Student: What does the starting design look like on its target, DNA primase from Alistipes?

The target sequence, possibly a single domain, is: MNILNTISIKNYLTEMNIHPVKHYGYYGMYYSPLREDRNASFKVDYTKNLWRDFGTNEGGTLIDLIMHMEHCSFHEAASKLEEKYTGM

The starting nanobody is: EVQLVESGGGVVQPGGSLRLSCAASGFTFDEYFMSWVRQAPGKGPEWVSSIDGDGEHKMYADSVKGRFTISRDNSKNTLYLQMNSLRPEDTALYYCAKDRFFPLEAERSSQGTLVTVSS

Here is the predicted structure of the unmutated complex.
């Protein structure tokens, strides 16, 4: 397991001032951070720590999310997370 | 035990309408994200529509947007799909799913209901 993927997607989004439109016990619905989304079609499962964008049919881990948000490689996304959360 | 029982399928002509139902039991229905998935003959599963626990957020595949309407009645533990303006390409086995994170990877626990649209 990649330790960087244990970082909570919910907390990551909160730090970017991105909050759910609607919140349930195990998941939240968000306006997608990946596109112009008027229907809150982006689901984060807090128990599994995974996301799904129903508008694009994409989904994955926090690293995958950063890859899509930054249009970058796995290594670049992992480096950004490592720098942000480990101070390196 | 989680049980999902679909009904309302049948044979209709293009342009016709059908209303599908999914009776749910074995879990707290109003807490769960629910989806409709279809599988055409010889093809993999295709996500159709989803709805959040209280029914406020509804999502549709582009291929059905404007023609299909998802809804739920939490007092009856029932999920619905109103299908209007049906086309031959809507022919498929339709089934409901509890909390499908990846709708295209089916862990199907129900038999579904067959919809055939033919001229």
């Amino acid at each position: 397991m990649n330790i960087l993927n244990t970082i909570s997607i919910k907390n990551y989004l909160t730090e970017m001032n991105i909050h759910p439109v609607k919140h349930y016990g195990y998941y939240g619905m968000y306006y997608s951070p990946l596109r112009e989304d008027r229907n809150a079609s982006f689901k984060v499962d807090y128990t599994k720590n995974l996301w799904r964008d129903f508008g694009t049919n994409e989904g994955g881990t926090l690293i995958d999310l950063i890859m899509h948000m930054e249009h970058c490689s796995f290594h670049e996304a992992a480096s950004k997370l490592e720098e942000k959360y480990t101070g390196m | 035990e989680v049980q999902l029982v679909e009904s309302g399928g049948g044979v209709v002509q293009p342009g016709g309408s059908l209303r599908l139902s999914c009776a749910a039991s074995g879990f707290t229905f109003d807490e769960y994200f629910m989806s409709w998935v279809r599988q055409a003959p010889g093809k993999g599963p295709e996500w159709v529509s989803s709805i959040d626990g209280d029914g406020e957020h509804k999502m549709y595949a582009d291929s059905v947007k404007g023609r299909f309407t998802i809804s739920r009645d939490n007092s009856k533990n029932t999920l619905y799909l109103q299908m209007n303006s049906l086309r031959p390409e809507d022919t498929a086995l339709y089934y409901c799913a509890k909390d499908r994170f990846f709708p295209l990877e089916a862990e199907r626990s129900s038999q579904g209901t067959l919809v055939t649209v033919s001229s």

Tutor: Every structure and binding outcome here is computed, not measured. Numbering runs sequentially along each chain, without an antibody scheme.

The binder's Phe33 rests against the target's Tyr27, Met29, Lys43 and Phe54, and binder Trp47 and Met59 also cover Phe54. Binder Asp52, Gly53 and Asp54 hydrogen-bond to target Tyr24, in a loop, while Asp54 and Glu56 form salt bridges with target Lys22, on a strand. Binder Tyr32 and Asp99 meet target Tyr26, and Phe101 and Phe102 lie against target Arg52.

Student: What happens with E31W+G53L+P103W?

Tutor: This variant is predicted to bind worse. The backbone of binder Gly53 hydrogen-bonds to target Tyr24 and Tyr27, whereas Glu31 and Pro103 only graze the surface. Leucine may crowd that close approach, but the variant has no reliable placement, and no single substitution can be blamed.

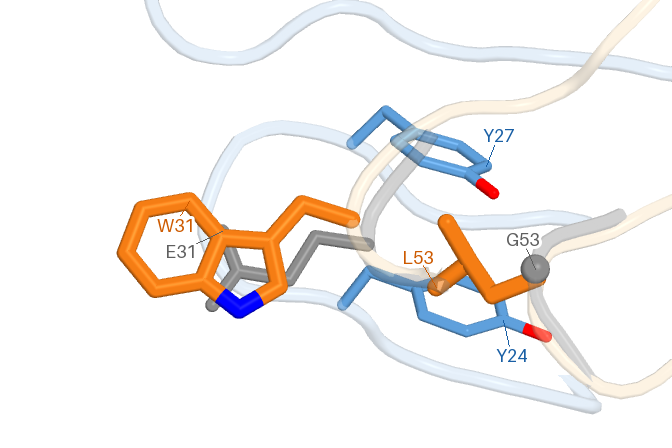
G53L and E31W are laid onto the earlier design's pose near target Tyr24 and Tyr27, with old side chains gray, new ones orange and target residues blue. Only one of the repeated predictions is pictured each time, with dashes for its possible hydrogen bonds; the text counts only contacts that most of the models share.

Student: And E56R?

Tutor: It is inferior by the score. Binder Glu56 pairs with target Lys22, and arginine reverses its charge. Repulsion is a plausible cause, though the new contacts are uncertain.

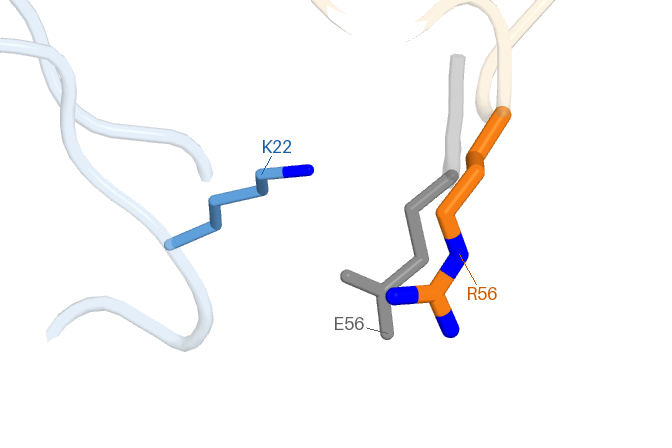
E56R is shown with target Lys22.

Student: How does D54W fare?

Tutor: It is predicted to weaken binding. Binder Asp54 makes a salt bridge to target Lys22 and a hydrogen bond to Tyr24. Tryptophan has no charge and needs much more room, which may be why the model cannot settle on a pose.

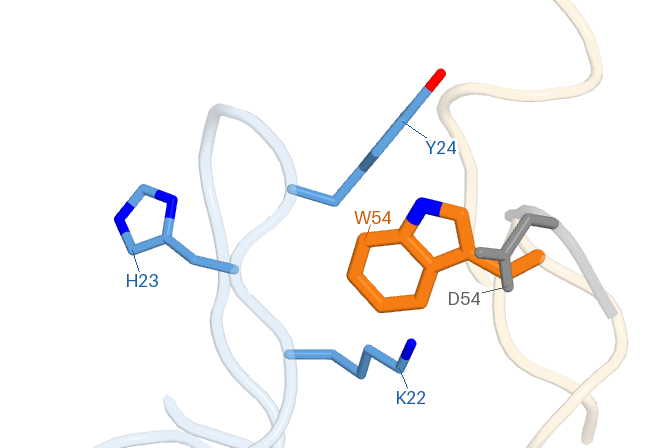
D54W appears beside target Lys22, His23 and Tyr24.

Student: What about F33W+H57Y+D99S?

Tutor: By the model, it is less likely to bind. It enlarges the binder's central Phe33, replaces the lightly touching His57, and removes the Asp99 carboxylate that pairs with target Lys43 beside Tyr26. Crowding or lost polar contacts could be responsible, but there is no dependable structure to check.

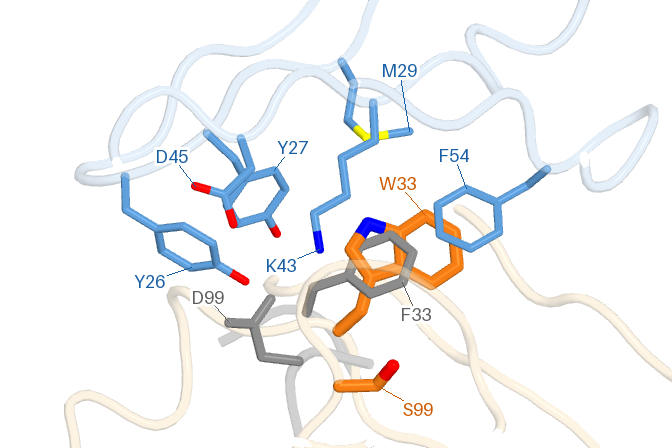
F33W and D99S are shown among target Tyr26, Tyr27, Met29, Lys43, Asp45 and Phe54.

Student: And F33W+G53W+L104D?

Tutor: This too is predicted to bind worse, and its position on the target is unresolved. Binder Leu104 has no lasting contact to lose, so suspicion falls on the tryptophans, which add bulk where Phe33 and Gly53 already meet target Tyr27.

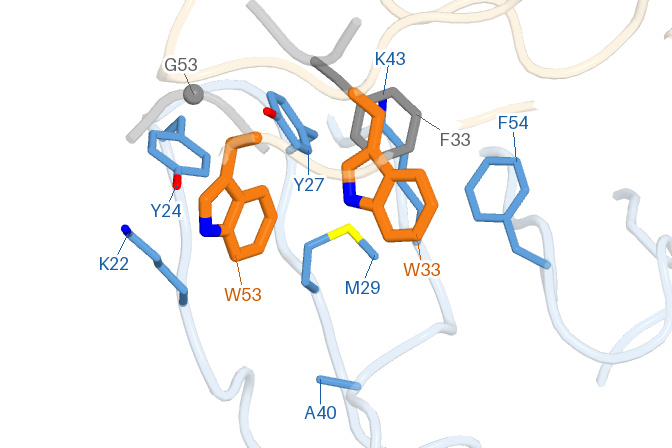
F33W and G53W are drawn with target residues including Tyr24, Tyr27, Met29 and Phe54.

Student: What does R100E do?

Tutor: It is predicted to bind far better, and it replaces the start as the working design. Binder Arg100 only brushes target Lys43, positive beside positive. Glu100 forms a salt bridge with that lysine and lies against it and target Phe54. Turning repulsion into attraction probably outweighs the nearby negative charge of target Asp45. Elsewhere, binder Glu31 gains a backbone hydrogen bond to target Tyr27, while Phe101 and Phe102 lose contact with target Leu50 and Gly59, respectively.

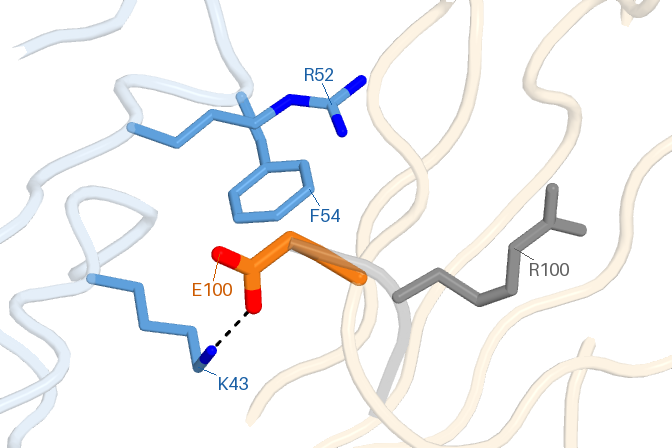
R100E is shown with target Lys43, Arg52 and Phe54.

Student: On that background, what about E31I?

Tutor: It is inferior by the score. Binder Ile31 keeps the backbone bond to target Tyr27 and adds packing against Tyr26. However, binder Asp99 stops resting on Tyr26, and Asp54 loses its backbone bond to target Tyr24. The new hydrophobic contact seems to come at the expense of existing ones.

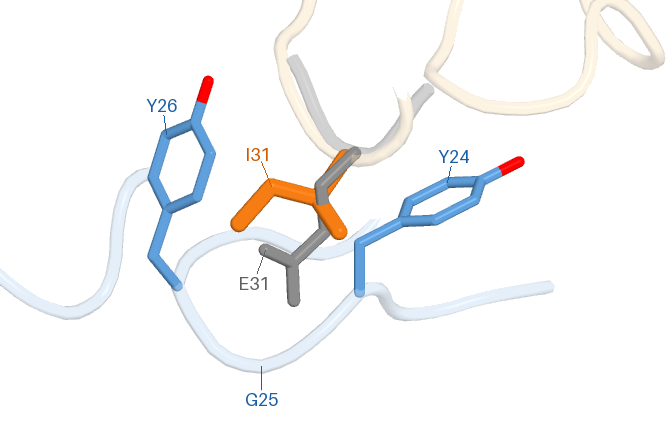
E31I appears beside target Tyr24, Gly25 and Tyr26.

Student: How about E56D+K58T?

Tutor: The pair is predicted to weaken binding. The binder's shorter Asp56 still reaches target Lys22, and position 58 has no steady contact before or after. The contacts do not explain this result.

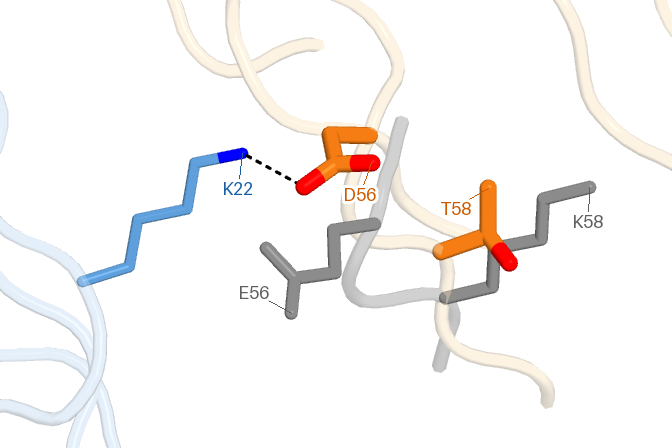
E56D and K58T are shown with target Lys22.

Student: And F33L+D99K+E105D?

Tutor: That variant is far less likely to bind, by the model, and cannot be placed with confidence. In the working design, binder Asp99 pairs with target Lys43 and Lys48, so a lysine there may be repelled. Leu33 also gives up the central aromatic ring, while Glu105 has only a faint contact with Lys48 to lose. Their effects cannot be separated.

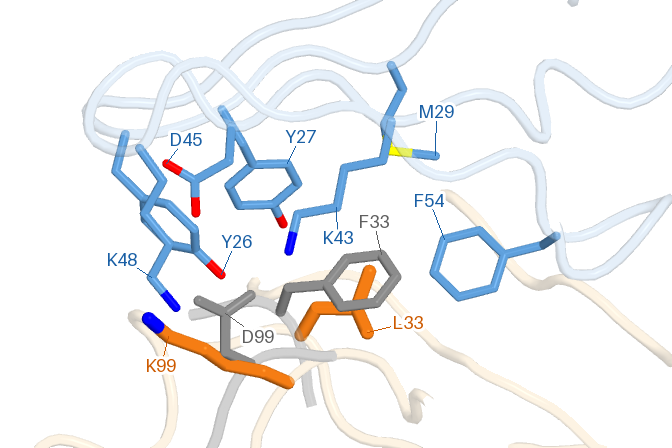
F33L and D99K are drawn with target residues including Tyr27, Lys43, Lys48 and Phe54.

Student: What comes of E100Y?

Tutor: It is predicted to bind worse. Binder Tyr100 loses the salt bridge and only skims target Lys43 and Phe54, and the backbone bonds from binder Glu31 and Asp54 disappear. Phe101 gains packing against target Leu50, Trp51 and Arg52, apparently too little to compensate. Glutamate thus outranks both arginine and tyrosine, suggesting that negative charge suits this position.

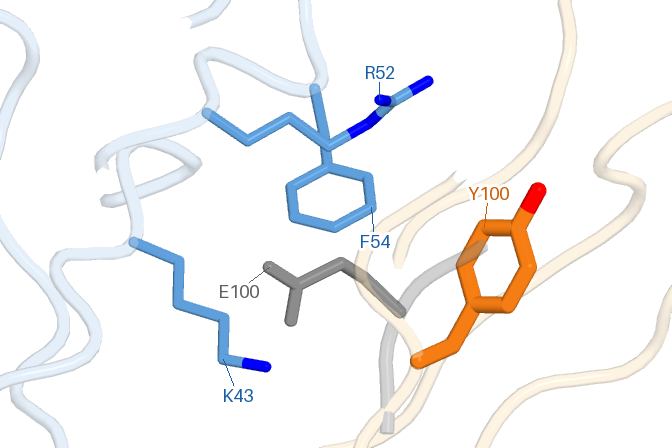
E100Y is shown with target Lys43, Arg52 and Phe54.

Student: What about Y32E+D52R?

Tutor: It is far inferior by the score, with no trustworthy pose. The binder loses the Tyr32 ring against target Tyr26 and the Asp52 side chain that hydrogen-bonds to Tyr24. A long, positive arginine near target Lys22 may be disruptive, though either substitution could contribute.

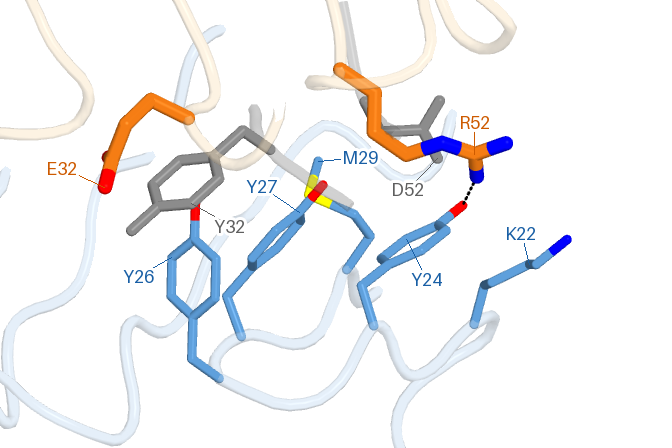
D52R and Y32E appear among target Lys22, Tyr24, Tyr26, Tyr27 and Met29.

Student: And F33L+H57L?

Tutor: The model makes this one less likely to bind. Binder Leu57 touches target Lys22, Met29 and Ala40, just as His57 does in the working design. Leu33 keeps target Tyr27 and Phe54 but no longer reaches Met29 or Lys43, and its backbone bond shifts from Tyr26 to Tyr27. That thinner packing is the likelier cause, even though binder Asp52 gains a salt bridge to Lys22.

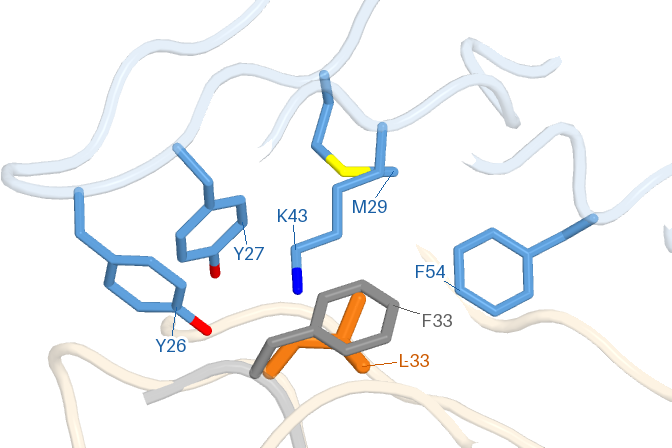
F33L is shown with target Tyr26, Tyr27, Met29, Lys43 and Phe54.

Student: How does Y32I+E56S do?

Tutor: It is predicted to strengthen binding, and both substitutions enter the working design. Binder Ile32 lies against target Tyr26 as tyrosine does, while Ser56 gives up the salt bridge to Lys22. Binder Glu31 gains contact with target Tyr24 and a hydrogen bond to the Gly25 backbone, and Asp52 reaches target Met29, although Asp99 loses its pairing with Lys48. A better seating on the target's loop may explain the gain, but neither substitution can be credited alone.

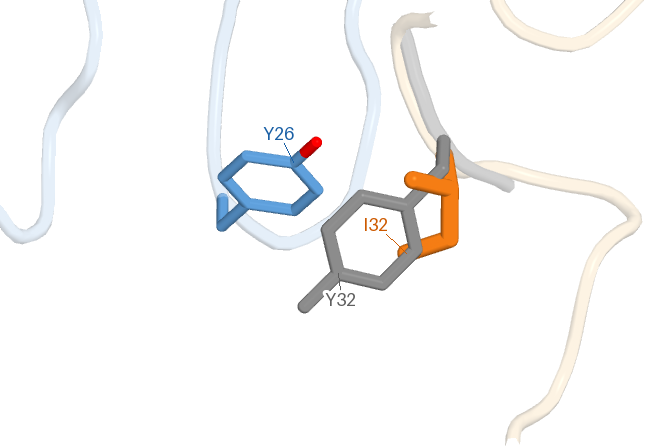
Y32I appears beside target Tyr26.

Student: What happens with F33M+G53A?

Tutor: It is predicted to bind far worse. Binder Met33 keeps target Tyr27 and Lys43 but loses Met29 and Phe54, and Ala53 loses the backbone bond to target Tyr24. Binder Glu31 also lets go of Tyr24, Gly25 and Tyr27. New polar contacts from Ser56, His57 and Asp99 apparently cannot replace the fit of a flat ring and a glycine.

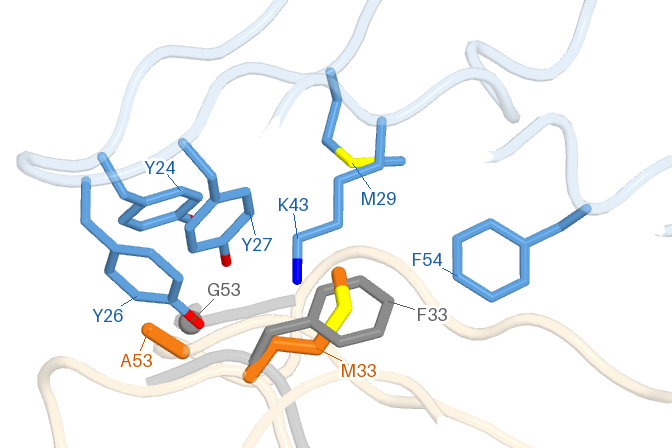
F33M and G53A are drawn with target Tyr24, Tyr26, Tyr27, Met29, Lys43 and Phe54.

Student: And S56E+H57I+F101T?

Tutor: This variant is superior by the score and becomes the working design. Binder Glu56 restores its salt bridge to target Lys22, and Asp52 joins it. Ile57 keeps histidine's contacts with target Lys22, Met29 and Ala40. Thr101 retains the backbone bond to target Arg52, now lies against that residue, and adds a hydrogen bond to Lys43. These gains seem to outweigh losses that include the salt bridge from binder Asp99 to Lys43, though each substitution's share is unknown.

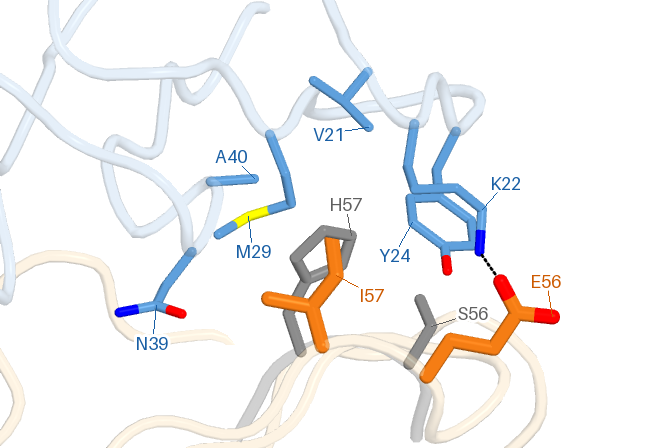
H57I and S56E are shown with target residues including Lys22, Tyr24, Met29 and Ala40.

Student: What about I32Y+G53A+E100V?

Tutor: It is predicted to weaken binding. Binder Tyr32 still meets target Tyr26, but Ala53 presses against Tyr24 instead of hydrogen-bonding to it, and Glu31 loses its hold on Tyr24 and Tyr27. Val100 makes a backbone bond to target Lys43, which Glu100 only grazes in the working design, but it removes a negative charge. A disturbed fit at Tyr24 or the lost charge could each matter.

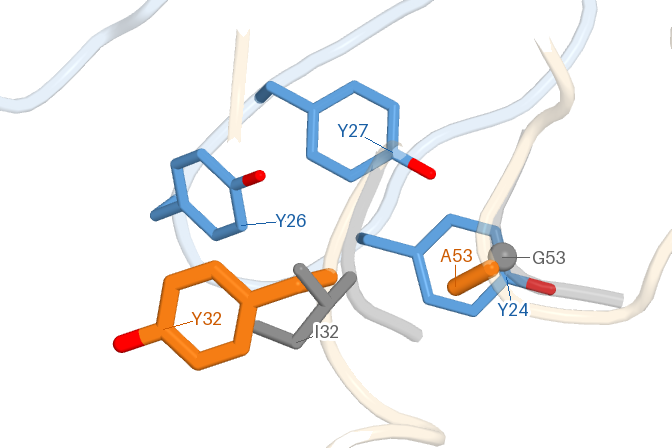
G53A and I32Y appear beside target Tyr24, Tyr26 and Tyr27.

Student: Which design is best overall?

Tutor: The one carrying Y32I+H57I+R100E+F101T, with position 56 back at glutamate. It is predicted to bind far better than the start, and its modelled interface is confident.

Its sequence is: EVQLVESGGGVVQPGGSLRLSCAASGFTFDEIFMSWVRQAPGKGPEWVSSIDGDGEIKMYADSVKGRFTISRDNSKNTLYLQMNSLRPEDTALYYCAKDETFPLEAERSSQGTLVTVSS

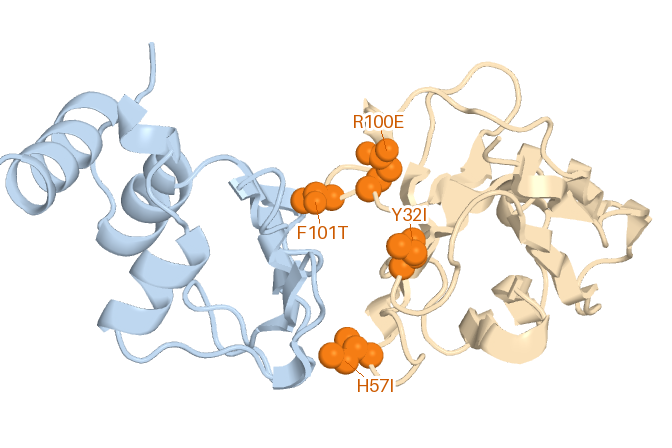
The whole final complex shows the target in pale blue and the binder in pale orange, with side chains that differ from the start as orange spheres.

Student: So what does this target want from a binder?

Tutor: The predictions favor a hydrophobic centre bordered by acids. Binder Phe33 spans target Tyr27, Met29, Lys43 and Phe54, supported by Trp47 and Met59. Gly53 lets the binder's backbone reach target Tyr24 and Tyr27. Every variant replacing Phe33 or Gly53 ranks lower, though always with other substitutions present.

Binder Asp52, Asp54 and Glu56 surround target Lys22, with serine tolerated at 56 alongside Ile32. Glutamate at 100, near target Lys43, gives the clearest single predicted gain. Its direct contacts are faint in the final model, so its charge may matter more than a fixed salt bridge.

Around these, the best design uses isoleucine at 32 against target Tyr26 and at 57 against Met29, and a small polar threonine at 101 between target Lys43 and Arg52. The predictions argue against positive charge at binder positions 56 and 100, and probably at 52 and 99. They also disfavor bulk at 53 or 54, and trading the acid at 31 for a hydrophobic side chain.